# Replacements in an antibody Fv against Borrelia duttonii ribonuclease P protein

The target was the ribonuclease P protein component from Borrelia duttonii.

Target sequence: MKKRNINIKSRLEIQELFKKGQFVKIEGINIFYRFTSLAISRILITFPRVFKGAVKRNRVRRVFKECFREYFTLLKDGCADFIFVVYPQKANINYHEVKTILKNMIVYVIKRKV

Starting Fv, numbered sequentially along each chain: VH: QVQLQESGPGLVKPSETLSLTCTVSGFSISSSSIHWVRQAPGKGLEWLGVIYSSGSTEYNTPFTSRLTISVDTSKNQFSLKLSSVTAADTAVYYCARADYDAFAHWGQGTLVTVSS VL: EIVLTQSPDFQSVTPKEKVTITCRASQSVINQLHWYQQKPDQSPKLLIKHTDQLESGIPSRFSGSGSGTDFTLTINSLEAEDAATYYCQQSFGEPFTFGQGTKLEIK

In silico complex, binder last:
């Protein structure tokens, strides 16, 4: 079974999302988002320069992506792009914590949908 | 009903440890972050730190060596400990629950005086 | 650290007049700016969250505006009960920070 590519890849789309997207902070994670007309919701997990260690960064990316694929279906009315900015103190974030963040994010985003 | 209530000794001697408890009800500890804020008499509000639902903590820079924030989920209690206090630590101490990142619910505050 | 500077520090105002309080951030906080009211011997009370969202139970005479670094709290027709100290607070960056406060008094 093929998994859909949920990554935001365009530098222009990433720049536009940072510049024009909406913002929420949940549990110390900074989240930029924007509703889109795409067929799926997409994500980017990014880190400030002080977050050292590629292994730690890649672990965080995997946990967020796995959780996001599970929770993506709860955003039933339309699609959005999300950027998660993860600081070094969250390097050991686990699957349960990310699920809590995503659940709270979906509630926030749905409540504010125009 | 979301409720927060601070408690602890009102008087602490210099060089000792200030220890406060925030007892909470009306929300799930596992999904909430608790912040501590203080206000010296006649002064403004100062953010001390947070404990996130994950148990991770973040402290304001001047307090990183002296401050500990913790939780006891079995008692619905959050704790603040500030070591090596001086008269400059005399303040009203508040605990607050963030609705995402805005402080929608506050305790009543408790005055702690640091004096011999 | 993101410094918030309020203006004015103090204002004496006639009832029914419009009051404007500003908050300037040392760097962009996007829309992560909140306003609190504090009366003597009371806990702070959230008025406005995320720049312009009125908290439930707060009178509609209160409103917020701004973005980035410049923010305003407006009380459209001052009531006697609005005599209090007002604080802005940012949550974009840790540590969270408060402005120094603006005290409003009734003439």
């Amino acid at each position: 079974m093929k998994k859909r590519n949920i990554n935001i890849k365009s530098r222009l789309e990433i720049q536009e999302l940072f510049k024009k997207g909406q913002f929420v902070k949940i549990e110390g994670i900074n989240i930029f988002y924007r509703f889109t007309s795409l067929a799926i919701s997409r994500i980017l997990i990014t880190f400030p320069r002080v977050f050292k260690g590629a292994v730690k960064r890649n672990r965080v990316r995997r946990v967020f992506k796995e959780c996001f694929r599970e929770y993506f279906t709860l955003l039933k009315d339309g699609c959005a792009d999300f950027i998660f900015v993860v600081y070094p103190q969250k390097a050991n974030i686990n699957y349960h914590e990310v699920k809590t963040i995503l659940k709270n994010m979906i509630v926030y985003v749905i409540k504010r949908k125009v | 009903q979301v409720q927060l209530q601070e408690s602890g000794p009102g008087l602490v001697k210099p060089s000792e440890t200030l220890s406060l408890t925030c007892t909470v009800s009306g929300f799930s500890i596992s999904s909430s972050s608790i912040h501590w804020v203080r206000q010296a008499p006649g002064k403004g509000l100062e953010w001390l730190g947070v404990i996130y639902s994950s148990g991770s903590t973040e402290y304001n820079t001047p307090f990183t060596s002296r401050l500990t924030i913790s939780v006891d989920t079995s008692k619905n209690q959050f704790s603040l400990k500030l070591s090596s206090v001086t008269a400059a630590d005399t303040a009203v101490y508040y605990c607050a629950r963030a609705d995402y990142d805005a402080f929608a619910h506050w305790g009543q505050g408790t005055l702690v005086t640091v004096s011999s | 650290e993101i410094v918030l500077t309020q203006s004015p520090d103090f204002q004496s105002v006639t009832p029914k007049e419009k009051v404007t309080i500003t908050c300037r951030a040392s760097q962009s906080v996007i829309n992560q700016l909140h306003w609190y009211q504090q009366k003597p011997d009371q806990s702070p009370k959230l008025l406005i969250k995320h720049t312009d969202q009125l908290e439930s139970g707060i009178p509609s005479r209160f409103s917020g505006s701004g973005s980035g670094t410049d923010f305003t709290l407006t009380i459209n027709s001052l009531e006697a009960e609005d005599a209090a100290t007002y604080y802005c607070q940012q949550s974009f960056g840790e540590p969270f920070t408060f402005g120094q406060g603006t005290k409003l008094e009734i003439k």

All structures and binding effects described here were computed, and none was measured.

## Heavy-chain Ser32Lys, Ser54Asn and Tyr100Val with light-chain His50Ala

With heavy-chain Ser32Lys, Ser54Asn and Tyr100Val and light-chain His50Ala applied, predicted binding fell far below that of the starting baseline. Heavy-chain Tyr100 in CDR-H3 had rested against target Ile26, Asn104 and Tyr108 and hydrogen-bonded to the Asn104 backbone. Heavy-chain Ser54 had met target Glu97, while the other two positions only grazed the surface. Losing the large ring was a plausible cost, but with four replacements and no reliable pose, none could be singled out.

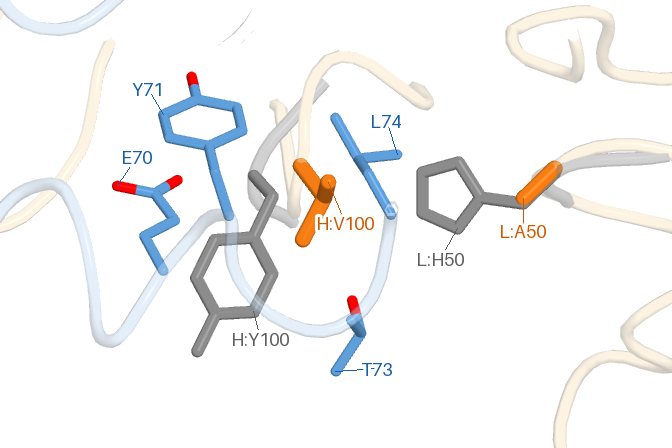
Heavy-chain Tyr100Val and light-chain His50Ala near target Glu70, Tyr71, Thr73 and Leu74, with the old binder overlaid on the new pose, old side chains gray, new ones orange and target residues blue. Throughout, dashed lines are the polar contacts of just the one model drawn; only those that persist from model to model count as bonds in the text.

## Light-chain Asn31Asp

Light-chain Asn31Asp was assessed next, and its computed binding was far weaker than the baseline's. This CDR-L1 asparagine had only brushed target Phe23, and the new design could not be placed with confidence. So slight a contact did not explain so large a loss.

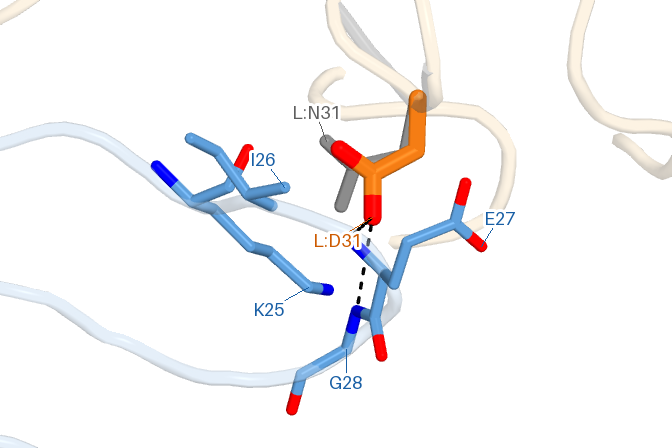
Light-chain Asn31Asp with target Lys25, Ile26, Glu27 and Gly28, the old binder overlaid on the new pose.

## Heavy-chain Asp101Gly

Against the baseline, heavy-chain Asp101Gly was predicted to be about as good a binder. The CDR-H3 aspartate had lain against target Lys25, whereas glycine made no lasting contact. The light chain lost a contact with target Phe32 and a hydrogen bond to Lys25, but new interactions with target Val24 and the Phe23 backbone may have compensated. The starting design remained the baseline.

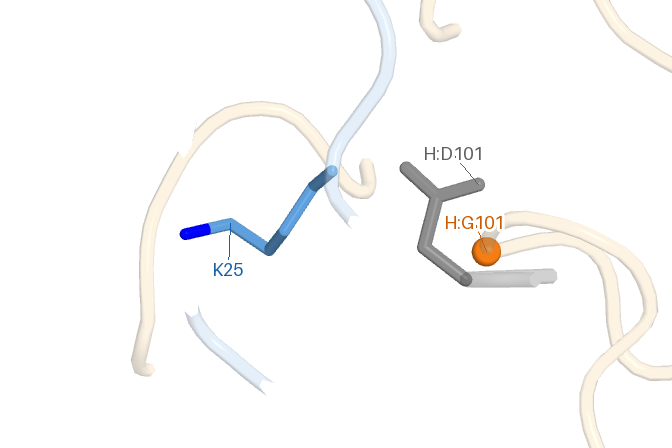
Heavy-chain Asp101Gly beside target Lys25.

## Light-chain Ile30Gln and Leu33Val

With Ile30Gln and Leu33Val in the light chain, modelled affinity increased, and this design became the baseline. In CDR-L1, Ile30 had touched Phe23 and Phe32 on the target's strands, and glutamine kept only Phe23 in this model. Neither leucine nor valine at light-chain position 33 engaged the target steadily. The contacts offered no clear reason for the gain.

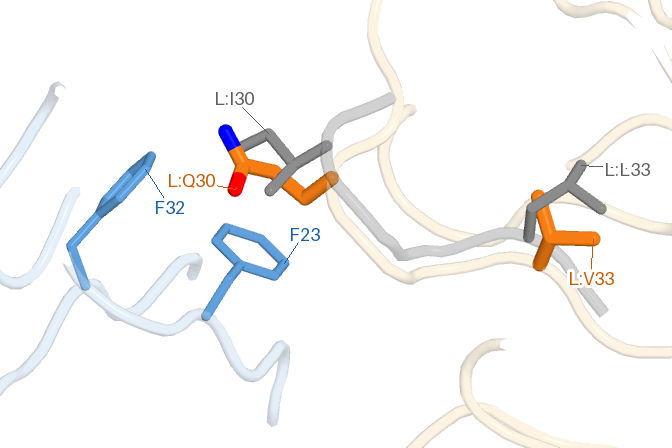
Light-chain Ile30Gln and Leu33Val with target Phe23 and Phe32.

## Heavy-chain Ser33His

Heavy-chain Ser33His was estimated to diminish binding greatly and was dropped. The CDR-H1 serine had scarcely reached target Glu27, whereas histidine pressed against it and the pose shifted. Although new contacts formed, hydrogen bonds were lost between the heavy-chain Ser53 backbone and target Glu27, and between heavy-chain Glu58 and target Gln89. The ring was probably too bulky to sit there without disturbing CDR-H2.

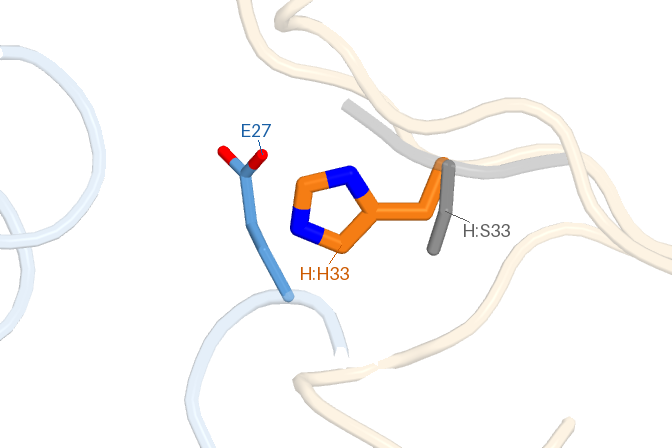
Heavy-chain Ser33His beside target Glu27.

## Heavy-chain Ser53Lys and Ser56Asp

When heavy-chain Ser53Lys and Ser56Asp were applied, predicted binding went down sharply, and the baseline stood. These CDR-H2 serines had hydrogen-bonded to target Glu27 and Lys90, respectively. The new charges looked complementary on paper, yet no dependable pose emerged. One or both sites may have needed the geometry of a short, neutral hydroxyl more than an opposite charge.

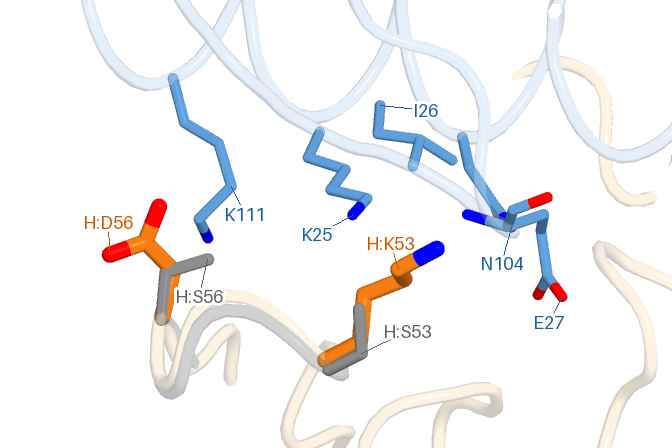
Heavy-chain Ser53Lys and Ser56Asp with target Lys25, Ile26, Glu27, Asn104 and Lys111, the old binder overlaid on the new pose.

## Heavy-chain Ser33Asn and Ser54Phe

With heavy-chain Ser33Asn and Ser54Phe in place, expected binding was greatly reduced, and neither was kept. The first serine had skimmed target Glu27, and the second had sat against Glu97 on a target helix. Larger side chains may have crowded this acidic patch, though the new pose was too uncertain to confirm that.

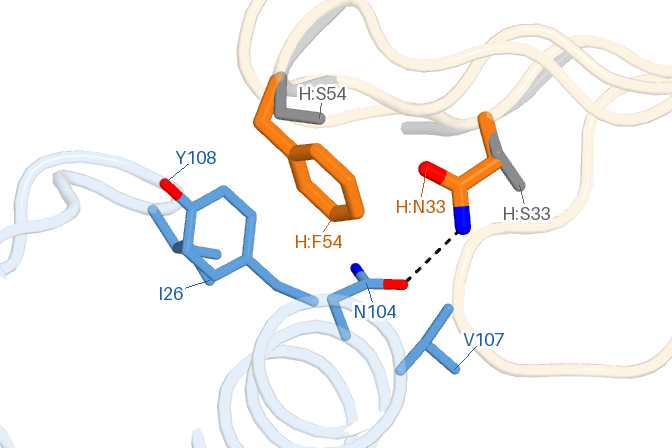
Heavy-chain Ser54Phe and Ser33Asn with target Ile26, Asn104, Val107 and Tyr108, the old binder overlaid on the new pose.

## Heavy-chain Ser32Ala

For heavy-chain Ser32Ala, computed binding was on par with the baseline, which was retained. Serine and alanine both just grazed target Glu27, suggesting that this CDR-H1 hydroxyl contributed little. Hydrogen bonds appeared elsewhere, to target Glu97 and the Tyr108 backbone, without evident benefit.

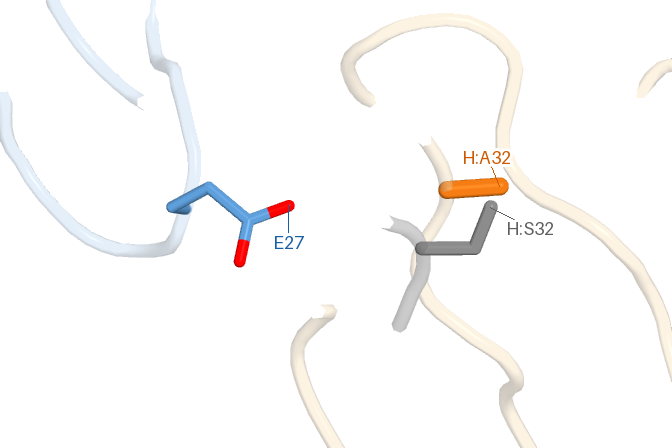
Heavy-chain Ser32Ala beside target Glu27.

## Light-chain Val33Leu

Compared with the baseline, the light-chain Val33Leu reversion was predicted to bind about equally well. Neither residue held a target contact, although hydrogen bonds appeared elsewhere to target Glu27, Tyr108 and Arg112. Because this design differed from the start only by light-chain Ile30Gln, the glutamine was the likely source of the earlier gain. Valine stayed in the baseline.

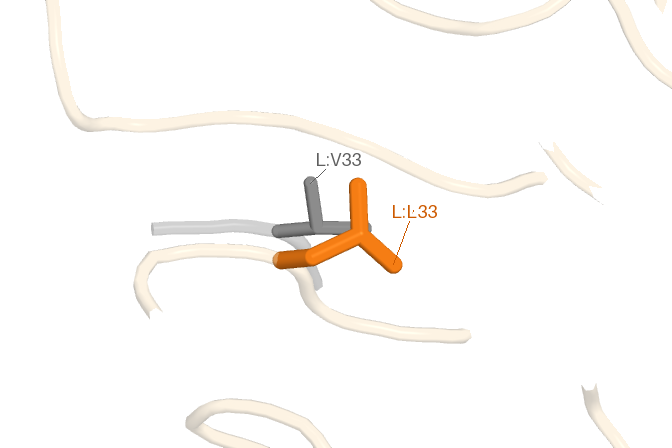
Light-chain Val33Leu, with no target residue near enough to draw.

## Heavy-chain Asp101Asn

With Asp101Asn on the heavy chain, modelled affinity rose, giving a new baseline. Aspartate had simply leaned on target Lys25, whereas asparagine hydrogen-bonded to its backbone. An amide can donate a hydrogen bond where a carboxylate cannot, which may have suited this strand. Removing the charge may also have freed target Lys25 for its new salt bridge with light-chain Glu94. Meanwhile, heavy-chain Tyr100 lost its packing against target Asn104.

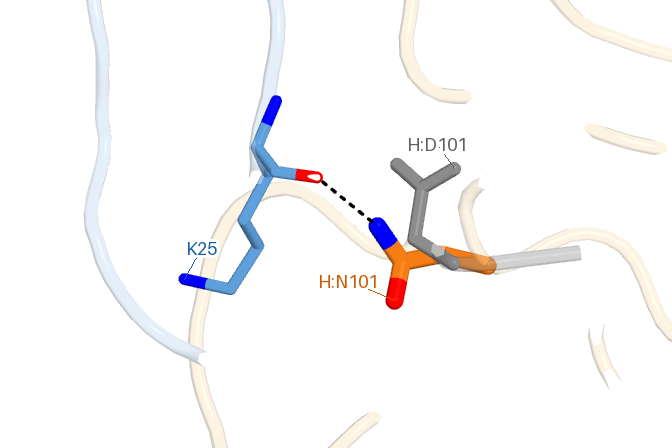
Heavy-chain Asp101Asn beside target Lys25.

## Heavy-chain Asn101Gly with light-chain Gln30Met, Asn31Asp and Phe96Pro

Heavy-chain Asn101Gly with light-chain Gln30Met, Asn31Asp and Phe96Pro was estimated to leave binding essentially unchanged. Glycine gave up the hydrogen bond to the target Lys25 backbone, and proline lost the phenylalanine's contact with that lysine. In exchange, light-chain Met30 reached target Gln22 as well as Phe23 and Phe32, both of which glutamine touched in the current baseline. Light-chain Asp31 formed a salt bridge with target Arg112. Gains and losses may have cancelled, and the baseline was kept.

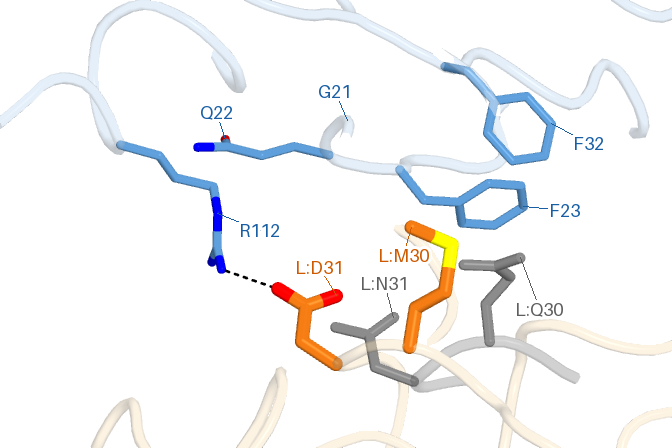
Light-chain Gln30Met and Asn31Asp with target Gly21, Gln22, Phe23, Phe32 and Arg112.

## Heavy-chain Ser53Thr with light-chain Asn31Asp, Pro95Asp and Phe96Tyr

When heavy-chain Ser53Thr was combined with light-chain Asn31Asp, Pro95Asp and Phe96Tyr, predicted binding went up, and all four entered the baseline. Threonine preserved serine's backbone and side-chain hydrogen bonds to target Glu27 and added packing, consistent with its extra methyl group. In the light chain, Asp31 still only brushed target Phe23, position 95 stayed out of steady contact, and Tyr96 touched target Lys25 less than phenylalanine had.

Elsewhere, heavy-chain Tyr52 and Glu58 settled against target Lys90, and the heavy-chain Tyr59 backbone hydrogen-bonded to target Gln89. Light-chain Glu94 lost its salt bridge. A closer CDR-H2 fit was a plausible explanation, but no single replacement could be credited.

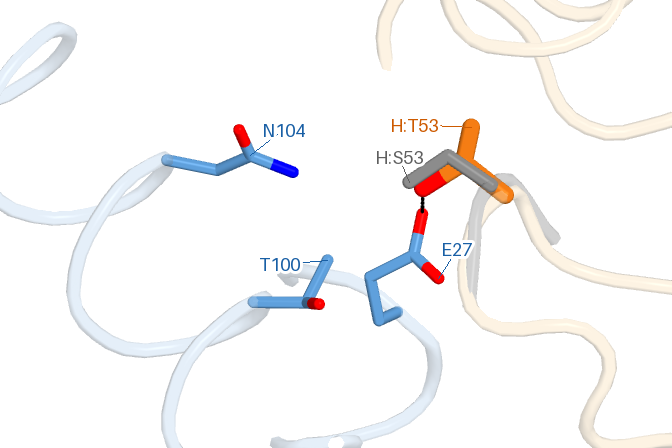
Heavy-chain Ser53Thr with target Glu27, Thr100 and Asn104.

## Light-chain Phe92Asn and Glu94Leu

With light-chain Phe92Asn and Glu94Leu applied, expected binding was much reduced, and the baseline held. In CDR-L3, Phe92 had covered target Phe23 and Phe32 while its backbone hydrogen-bonded to target Lys25 and Asn30. Asparagine retained only the Lys25 bond. Leucine lost the glutamate's packing against target Tyr87 and its hydrogen bond to the Gln89 backbone. Uncovering the aromatic patch and loosening the hold on this loop could each have contributed.

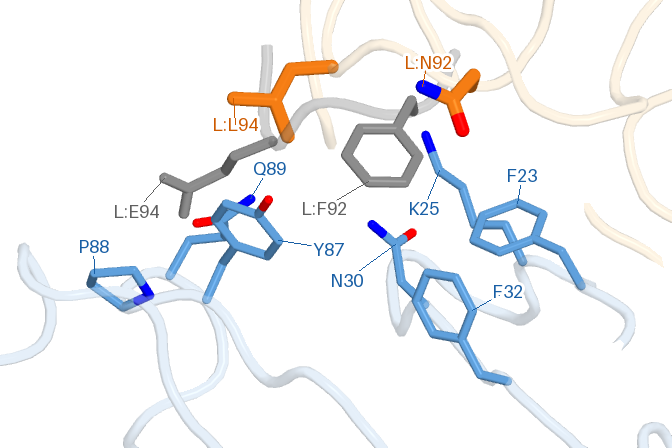
Light-chain Phe92Asn and Glu94Leu with target Phe23, Lys25, Asn30, Phe32, Tyr87, Pro88 and Gln89.

## Heavy-chain Tyr100Phe with light-chain Gly93Trp

For heavy-chain Tyr100Phe with light-chain Gly93Trp, computed binding was far weaker than the baseline's, and neither was adopted. The local contacts did not explain it: phenylalanine kept target Ile26 and Tyr108 and added Asn104, while tryptophan preserved glycine's backbone hydrogen bond to target Lys25. Further away, contacts with target Phe32, Gln89 and Lys90 were lost as others formed with Tyr108 and Arg112. Either the indole's bulk or the missing hydroxyl may have unsettled the wider interface.

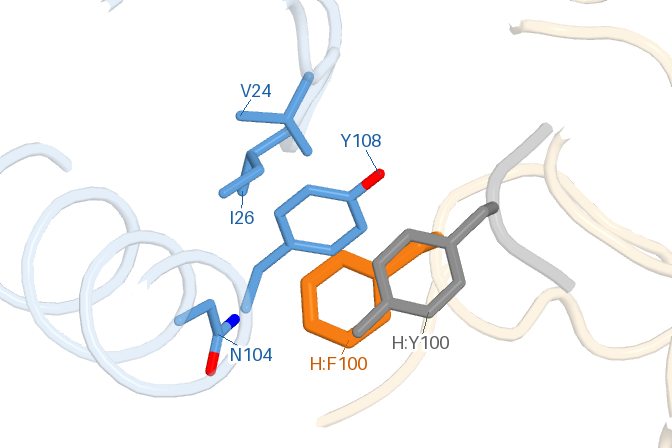
Heavy-chain Tyr100Phe with target Val24, Ile26, Asn104 and Tyr108.

## The replacements carried forward

The best design carried heavy-chain Ser53Thr and Asp101Asn with light-chain Ile30Gln, Asn31Asp, Leu33Val, Pro95Asp and Phe96Tyr. It was predicted to bind far better than the start, with a confidently modelled interface.

Final sequence: VH: QVQLQESGPGLVKPSETLSLTCTVSGFSISSSSIHWVRQAPGKGLEWLGVIYTSGSTEYNTPFTSRLTISVDTSKNQFSLKLSSVTAADTAVYYCARADYNAFAHWGQGTLVTVSS VL: EIVLTQSPDFQSVTPKEKVTITCRASQSVQDQVHWYQQKPDQSPKLLIKHTDQLESGIPSRFSGSGSGTDFTLTINSLEAEDAATYYCQQSFGEDYTFGQGTKLEIK

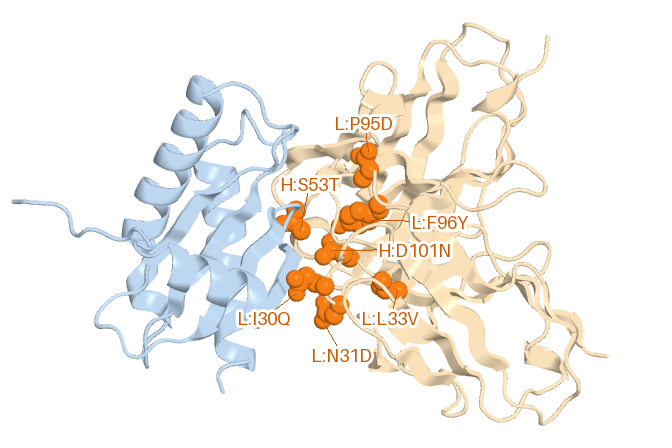
The whole final complex, with the target pale blue, the binder pale orange and side chains that differ from the start as orange spheres.

The predictions favored a binder that hydrogen-bonded along target Lys25 to Glu27 and covered the hydrophobic patches on either side. In the heavy chain, that meant a neutral amide at 101, small hydroxyl residues at 53, 54 and 56, and tyrosine at 100 against target Ile26 and Tyr108. In the light chain, it meant Gln30 and an aromatic residue at 92 over target Phe23 and Phe32, with the backbone of positions 91 to 93 holding target Lys25. Heavy-chain Tyr52, Glu58 and Tyr59 and light-chain Glu94 secured the target loop from Tyr87 to Lys90.

The predictions disfavored bulk at heavy-chain 33. They also went against designs with charges at heavy-chain 53 and 56, a ring at heavy-chain 54, a replaced heavy-chain Tyr100 or changes at light-chain 92 to 94, although these were tested only in combination. Context mattered too: light-chain Asn31Asp was strongly disfavored alone in the starting design, yet was part of the best one.